Mutating a nanobody against a phage tail protein

The starting design is a 122-residue nanobody that sits against a largely helical surface of a phage tail protein from Hyphomicrobiales. Every structure and binding outcome here is a computed prediction, with no measured affinity behind it.

Target sequence, possibly a single domain of the protein: MPWAAANCVSTSPIAGGVEITDDEYRAAIEGIANGKVVSIEGGVFALIDPPMPEHEAPQEPEPAPPTLEDYRAAIRAHVDATAQARLYDNAVSCASYLNSTNPVWAAEAQAFVAWRDAVWAYVFAELDKVQSGQREQPTVEQFVAELAAAVPMEWPP

Starting design: QVQLQESGGGLVQAGGSLRLSCAASGTSFSILLAGWYRQAPGKERELVASILSDGNTIYADSVKGRFTISRDNAKNTVYLQMNSLKPEDTAVYYCAVLVYERSGRPRVKWYWGQGTQVTVSS

A model of the two together, with the target as the first chain:
Amino acid sequence: MPWAAANCVSTSPIAGGVEITDDEYRAAIEGIANGKVVSIEGGVFALIDPPMPEHEAPQEPEPAPPTLEDYRAAIRAHVDATAQARLYDNAVSCASYLNSTNPVWAAEAQAFVAWRDAVWAYVFAELDKVQSGQREQPTVEQFVAELAAAVPMEWPP
Amino acid sequence: QVQLQESGGGLVQAGGSLRLSCAASGTSFSILLAGWYRQAPGKERELVASILSDGNTIYADSVKGRFTISRDNAKNTVYLQMNSLKPEDTAVYYCAVLVYERSGRPRVKWYWGQGTQVTVSS
Repeated sequence: MPWAAANCVSTSPIAGGVEITDDEYRAAIEGIANGKVVSIEGGVFALIDPPMPEHEAPQEPEPAPPTLEDYRAAIRAHVDATAQARLYDNAVSCASYLNSTNPVWAAEAQAFVAWRDAVWAYVFAELDKVQSGQREQPTVEQFVAELAAAVPMEWPP
Repeated sequence: QVQLQESGGGLVQAGGSLRLSCAASGTSFSILLAGWYRQAPGKERELVASILSDGNTIYADSVKGRFTISRDNAKNTVYLQMNSLKPEDTAVYYCAVLVYERSGRPRVKWYWGQGTQVTVSS
């Protein structure tokens, strides 16, 4: 004996469904092929026109899920902003002072490079945990906040 | 947690030599950057020498040619070889290491030694 539930029919029992006849099952298969949907409102099998999709008045699209590049870009921005807070143009500029004749700038560049490498080591370790199911994927904002807390920049005195 | 053990300070006559050692111990850590700072009475603490994990070194102008910083990664130990010592080298010397700790919650943190007195008499 076939069964029906909202938007589906089966030859096997469906939780919350109703039993239907073989004729009704066949009609449902034909109806679905022709753009109808199955209804069981009030425990009564029927084939109805699909409800109109919820109309979107002019709305901003819902944001796509974050990509790996979204995380990488946010981490890169965090690294750049850290250098900029110390008045360097960006991370590449800060790192370029490793061999500066100014000993203050050279020491800052050493600490920055060490810190930047630790940031990415942390990032790759956490990515591995997400990919192996050991942690749930954070939002981009959550991850940058945890990164800043776990791997803070500490400039030389 | 990482702990630092400094050694090698003391009293020496001008022209003499000392070797400072700073041994780091702990679980699941690496030294990203290590250095020696010094503070003489009435003066601010200043960088003497530092060494990055790739071997890049920095020296204060006042010690270039006389002091050599090195590291032994297998022993997690940083050394400062101080030759041709002068009375103006008299100070408390501090080991400072920037450490990446991987055990528990990963973190990056500076660790400082307790300080080792170096006194150079004329």

Residues are numbered sequentially along each chain, not by an antibody scheme. In the binder's CDR1, Leu32 and Leu33 rest on the target helix bearing Gln110, Ala111, Ala114 and Ala118. In CDR2, Ser50 and Asn56 hydrogen-bond to target Gln110, while Leu52 and Ile58 lie against it. CDR3 reaches from target Ala114 and Tyr122 to the stretch between target Ala150 and Glu154, and the framework's Tyr37 and Trp112 meet target Pro157. Mutations are always made in the template, meaning the best binder so far.

1. Leu32 touches target Ala114 and Ala118, Pro106 touches target Tyr122, and Val108 lies against target Ala118 and Val151. Judge the design with Leu32Ile, Pro106Thr and Val108Ile: does binding to the target drop? Prediction: No, it climbs sharply, and this becomes the template. Ile32 keeps target Ala114, Thr106 meets target Pro152, and Ile108 reaches target Trp115, Val151 and Pro152. Binder Arg107 also settles against target Tyr122. The larger side chain at 108 may fill this nonpolar patch better, though no single mutation can be credited.

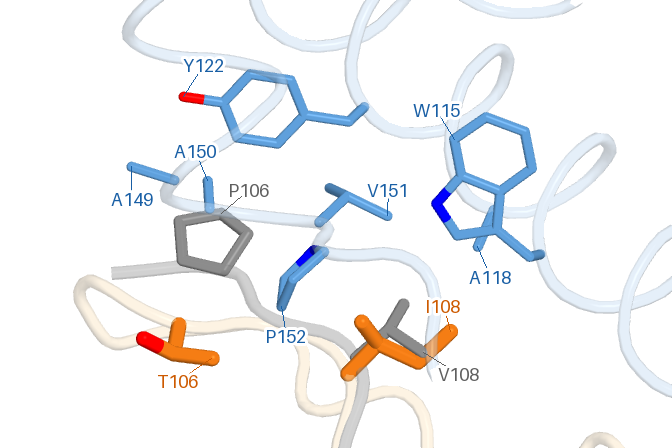
Val108Ile and Pro106Thr near target Trp115, Tyr122, Val151 and Pro152, with old side chains gray, new ones orange and target residues blue. Dashes in these pictures mark polar contacts in a single prediction; the text goes by what most predictions agree on, which may be fewer bonds.

2. Ile32 touches target Ala114, Arg107 leans on target Tyr122 and shares a backbone hydrogen bond with target Ala150, and Ile108 covers the patch at target Trp115. Is it true that Ile32Val, Arg107Lys and Ile108Val would leave binding unaffected? Prediction: No, binding would drop steeply. Val32 and Lys107 have no lasting contacts, and Val108 only grazes target Ala118 and Val151. Trimming these side chains together probably loosens the fit.

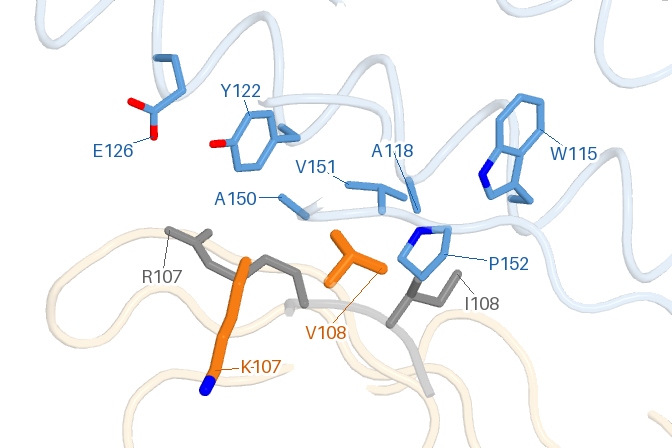
Ile108Val and Arg107Lys beside target Trp115, Tyr122, Ala150 and Val151.

3. Asn56 hydrogen-bonds to target Gln110 through side chain and backbone, Thr106 touches target Pro152, and Ile108 contacts target Trp115, Val151 and Pro152. Do Asn56Gly, Thr106Val and Ile108Thr reduce the binder's affinity? Prediction: No, they raise it, and all are carried forward. Gly56 keeps the backbone bond, and Val106 stays on target Pro152. Thr108 touches target Val151 and hydrogen-bonds to the backbone of target Pro152, while Arg107 gains packing against target Ala150 and Val151. A hydroxyl paired with exposed loop backbone may repay the lost nonpolar contact, but its share is not isolated.

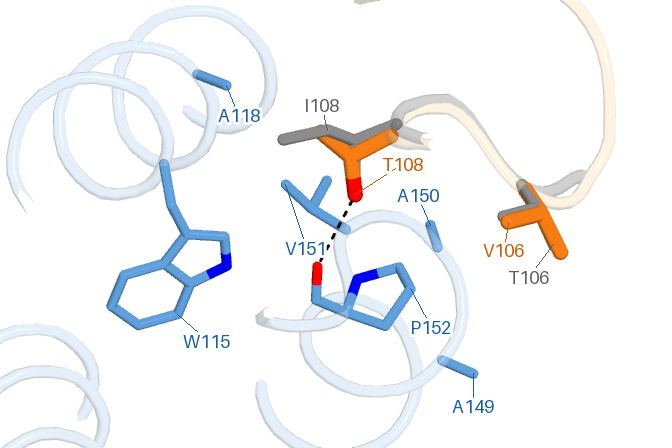
Ile108Thr and Thr106Val with target Trp115, Ala150, Val151 and Pro152.

4. Ile32 rests on target Ala114. Does binding survive Ile32Leu intact? Prediction: Yes, essentially intact, and the template keeps Ile32. Leucine touches the same alanine, which suggests that this contact does not depend on where the side chain branches.

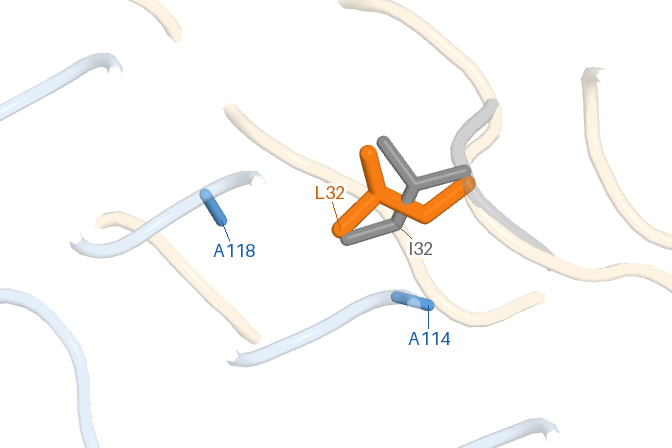
Ile32Leu beside target Ala114 and Ala118.

5. Gly56 bonds to target Gln110, Arg107 lies along target Tyr122, Ala150 and Val151, and Thr108 and Trp110 hydrogen-bond to the target backbone at Pro152 and Glu154, respectively. Judge the design with Gly56Ile, Arg107Lys, Thr108Leu and Trp110Tyr: does binding drop? Prediction: Yes, it drops heavily. The binder has no reliable placement, so new contacts cannot be read. Leucine lacks threonine's hydroxyl and tyrosine lacks tryptophan's ring NH, so a poorer hold on the target loop is one plausible cause.

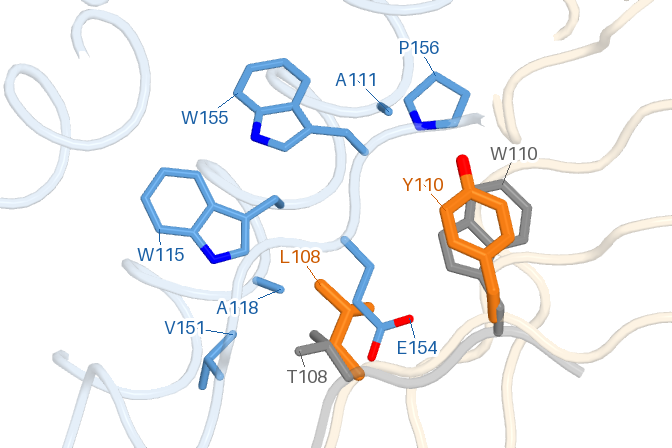
Thr108Leu and Trp110Tyr near target Trp115, Val151 and Glu154.

6. Leu52 lies against target Gln110, binder Leu98 brushes target Ala111 and Ala114, and Arg107 contacts target Tyr122, Ala150 and Val151. Is it true that Leu52Ala, Leu98Thr and Arg107Lys would leave binding unaffected? Prediction: No, binding would fall a long way. No trustworthy arrangement of the complex emerges. Each replacement is smaller, so the loss may reflect thinner packing at several places at once.

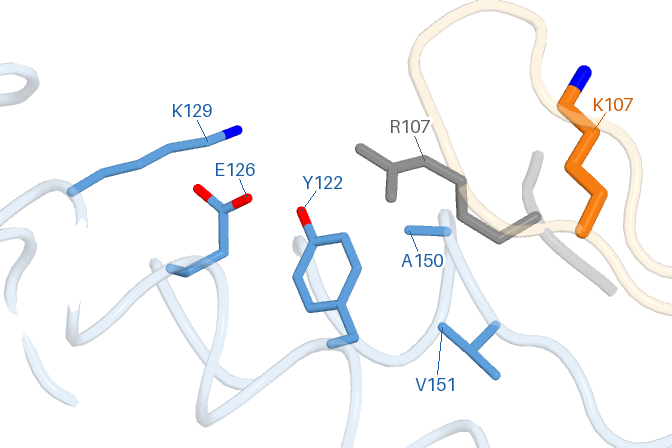
Arg107Lys among target Tyr122, Glu126, Lys129 and Ala150.

7. Leu33 sits on target Gln110 and Ala111, Tyr100 on target Ala118, and Arg107 on target Tyr122, Ala150 and Val151. Do Leu33Ser, Tyr100Lys and Arg107Ala reduce affinity for the target? Prediction: Yes, they reduce it greatly, and the binder's position becomes uncertain. Serine and alanine remove packing surface, while lysine brings a charge to an alanine-rich helix face. Any of these could contribute.

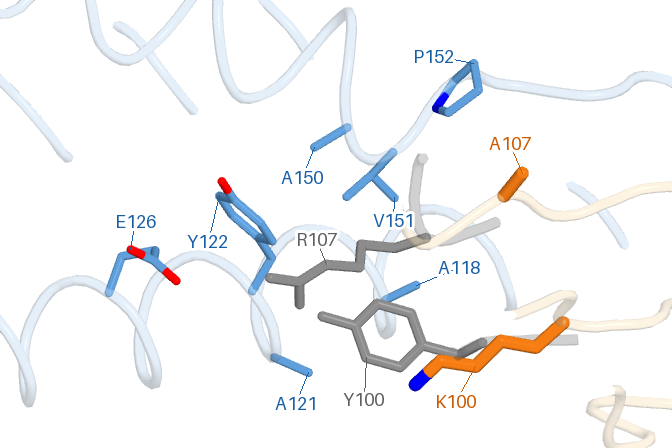
Arg107Ala and Tyr100Lys with target Ala118, Ala121, Tyr122 and Ala150.

8. Leu52 touches target Gln110, Ile58 covers target Ala106, Ala107 and Gln110, and Thr108 holds target Val151 and Pro152. Does binding survive Leu52Asp, Ile58Leu and Thr108Lys intact? Prediction: No, it weakens severely. The binder docks differently, with Asp52 and Leu58 making no consistent contact. Lys108 now meets the target's own Ile32 and forms a salt bridge with target Glu54. The new charges probably suit the original site poorly, and a salt bridge elsewhere does not appear to compensate.

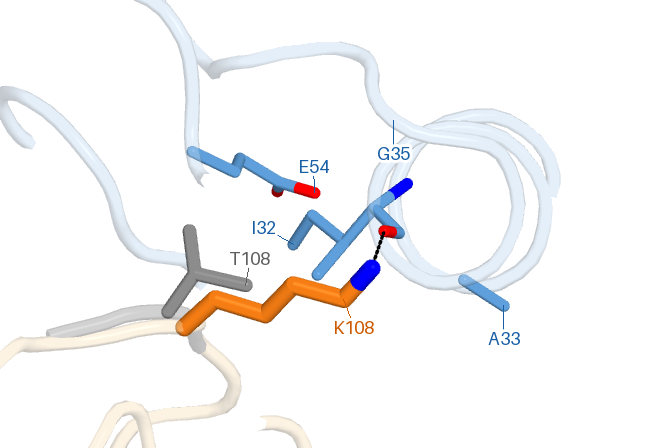
Thr108Lys near target Ile32 and Glu54, with the old binder laid onto the new pose.

9. Ile58 contacts target Ala106, Ala107 and Gln110, Tyr100 touches target Ala118, and Trp110 lies on target Glu154 and bonds to its backbone. Judge the design with Ile58Thr, Tyr100Trp and Trp110Lys: does binding drop? Prediction: Yes, it drops sharply, leaving no dependable pose. Lysine might seem a natural partner for glutamate, but it cannot reproduce the broad surface of an indole ring. Added polarity at 58 or bulk at 100 could equally be responsible.

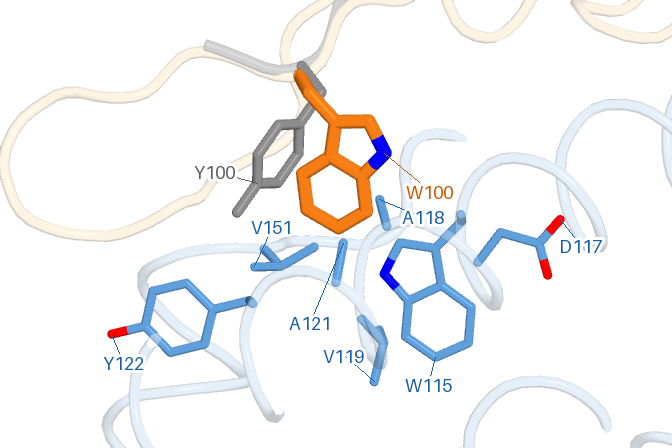
Tyr100Trp near target Trp115, Ala118 and Tyr122, with the variant laid onto the earlier design's pose.

10. Leu33 touches target Gln110 and Ala111, Ser50 hydrogen-bonds to that glutamine, and Thr57 just brushes it. Is it true that Leu33Phe, Ser50Tyr and Thr57Ser would leave binding unaffected? Prediction: No, binding would be much weaker. The binder cannot be placed with confidence. The aromatic rings probably crowd target Gln110, and tyrosine is unlikely to put its hydroxyl where serine's sits.

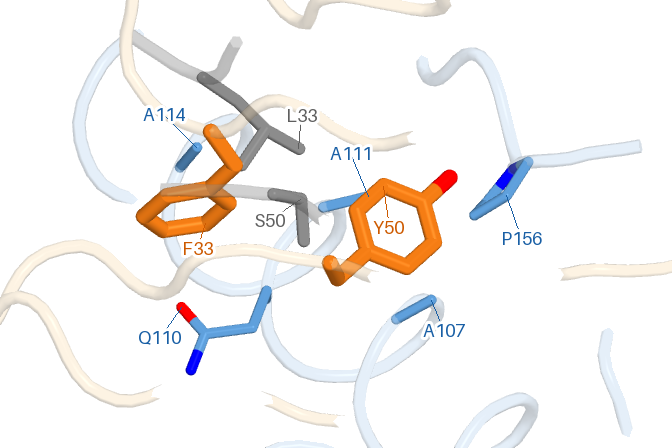
Leu33Phe and Ser50Tyr around target Ala107, Gln110 and Ala111.

11. Ile51 makes only glancing contact with target Gln110. Does Ile51Asn reduce the binder's affinity? Prediction: Yes, by a wide margin, and no clear docking remains. So faint a contact does not explain the result. This position usually points into a nanobody's core, so a polar replacement may unsettle the CDR2 strand.

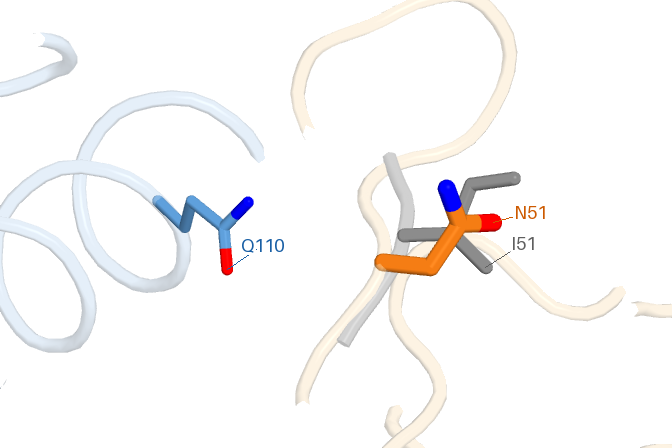
Ile51Asn beside target Gln110.

12. Gly56 hydrogen-bonds through its backbone to target Gln110. Does binding survive Gly56Pro intact? Prediction: No, it weakens greatly. Pro56 retains that bond, so the contacts offer no explanation. Proline's ring restricts backbone angles and may strain this part of CDR2.

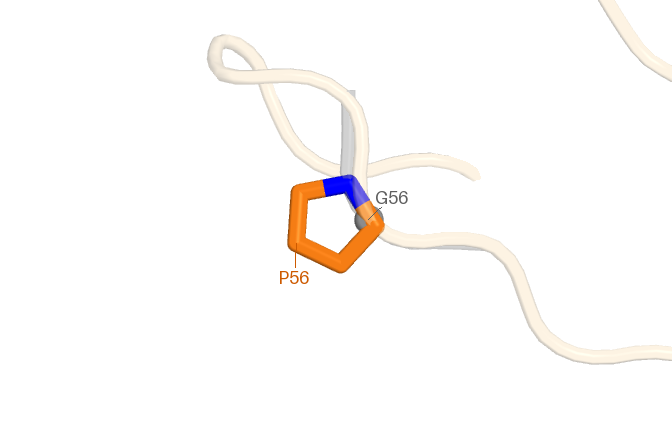
Gly56Pro, with no target residue close enough to be drawn.

13. Ile32 lies against target Ala114. Judge the Ile32Tyr design: does binding drop? Prediction: Yes, it drops steeply, and the complex has no well-defined arrangement. Since leucine and isoleucine perform alike here, the likely difficulty is fitting a long aromatic side chain against the target helix.

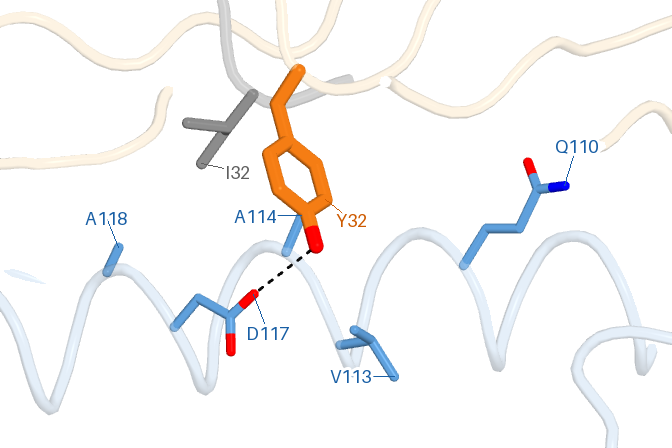
Ile32Tyr near target Val113, Ala114, Asp117 and Ala118.

14. Tyr100 rests on target Ala118. Is it true that Tyr100Leu would leave binding unaffected? Prediction: No, binding would fall heavily. Where the binder sits is no longer clear. On this template, the tyrosine ring may provide reach or support for CDR3 that leucine does not.

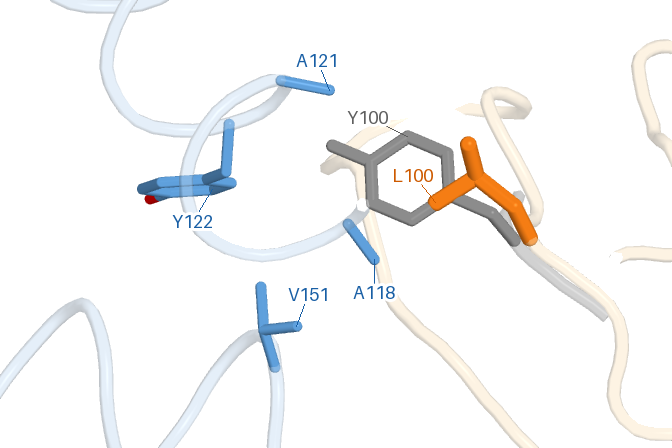
Tyr100Leu with target Ala118, Ala121, Tyr122 and Val151.

15. Binder Leu98 only skims target Ala111 and Ala114. Does Leu98Phe reduce affinity for the target? Prediction: No, it raises it, and this design replaces design 3 as the template. Phe98 reaches target Trp115. The gain belongs to this mutation alone, probably because the ring fills nonpolar space that leucine leaves open.

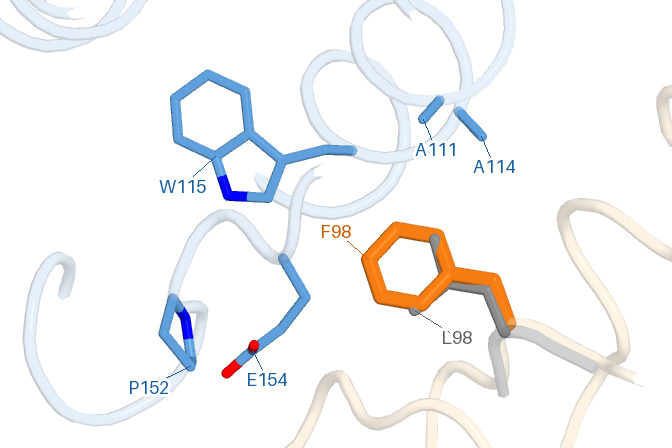
Leu98Phe beside target Ala111, Ala114 and Trp115.

16. Arg105 lightly brushes target Ala149 and Ala150. Does binding survive Arg105Ser intact? Prediction: Yes, it is about the same, and the template keeps Arg105. Serine makes the same faint contacts, suggesting that neither length nor charge matters much here in this pose.

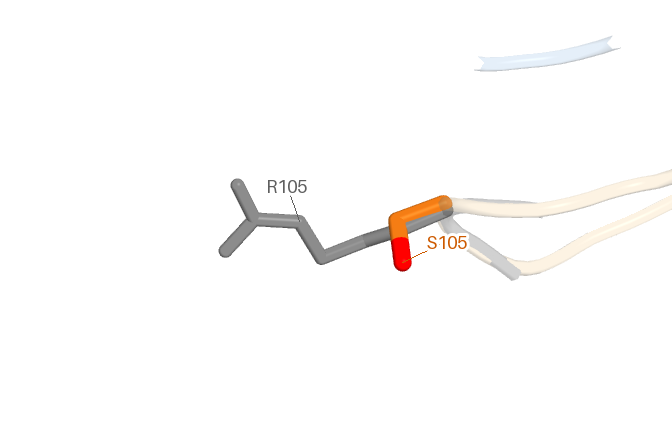
Arg105Ser, with no target residue near enough to appear.

17. Ile32 touches target Ala114, Gly56 bonds to target Gln110, Thr57 grazes that glutamine, and Tyr100 now lies on target Ala118 and Tyr122. Judge the design with Ile32Pro, Gly56Asn, Thr57Ser and Tyr100Leu: does binding drop? Prediction: No, it climbs, and this becomes the template. The pose shifts, and the restored Asn56 adds side-chain hydrogen bonds to target Asn99 and Gln110. Pro32 and Ser57 make only light contact, Leu100 keeps target Ala118, and Leu33 and Phe98 gain target Ala114. Arg107 leaves target Tyr122 and the like charge of target Lys129. Tyr100Leu is costly alone in design 14, so its effect seems to depend on its surroundings, perhaps Phe98 or the shifted pose. The gain cannot be assigned to any one mutation.

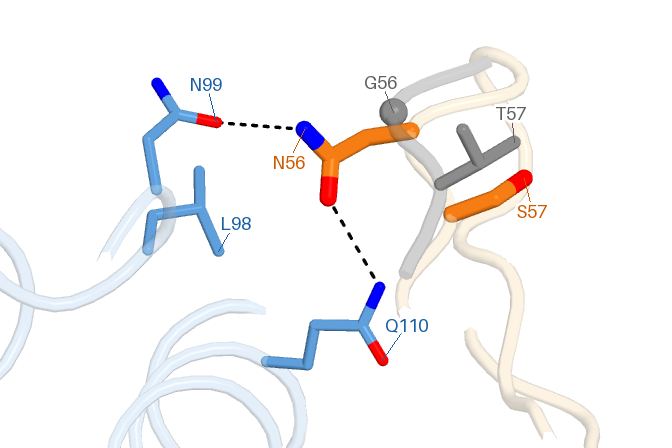
Gly56Asn and Thr57Ser near the target's Leu98, Asn99 and Gln110.

Design 17 is the best overall, with a confidently modelled interface and far better predicted binding than the start. Its net mutations are Leu32Pro, Thr57Ser, Leu98Phe, Tyr100Leu, Pro106Val and Val108Thr.

Final design: QVQLQESGGGLVQAGGSLRLSCAASGTSFSIPLAGWYRQAPGKERELVASILSDGNSIYADSVKGRFTISRDNAKNTVYLQMNSLKPEDTAVYYCAVFVLERSGRVRTKWYWGQGTQVTVSS

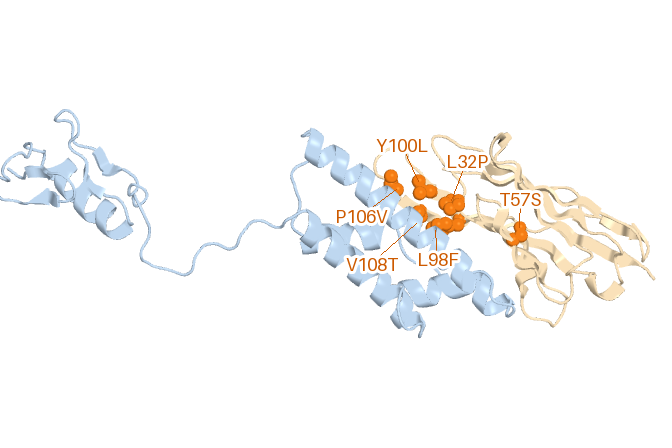
The whole final complex, with the target pale blue, the binder pale orange and side chains that differ from the start as orange spheres.

The predictions favor a binder that surrounds target Gln110 and covers the neighboring alanines with nonpolar side chains. Ser50 and Asn56 supply hydrogen bonds, although glycine also serves at 56, while Leu33, Leu52 and Ile58 supply packing. An aromatic Phe98 against target Trp115 is the clearest individual gain. Position 100 covers target Ala118 with tyrosine, or with leucine in the final combination.

Along target Ala150 to Pro157, the favored binder residues are Arg107, a small Thr108 and a broad Trp110, backed by framework Tyr37 and Trp112. Every design replacing Arg107 or Trp110 fares far worse, though always with other mutations present. Arg105 forms salt bridges with target Glu126 and Glu146 in the final model, but it also lies near target Lys129 and Arg135, and its value in that pose is untested.

The predictions argue directly against tyrosine at binder position 32, asparagine at 51 and proline at 56. With less certainty, because the mutations come in groups, they also disfavor aromatic bulk at 33 and 50 and new charges at 52, 100, 108 and 110.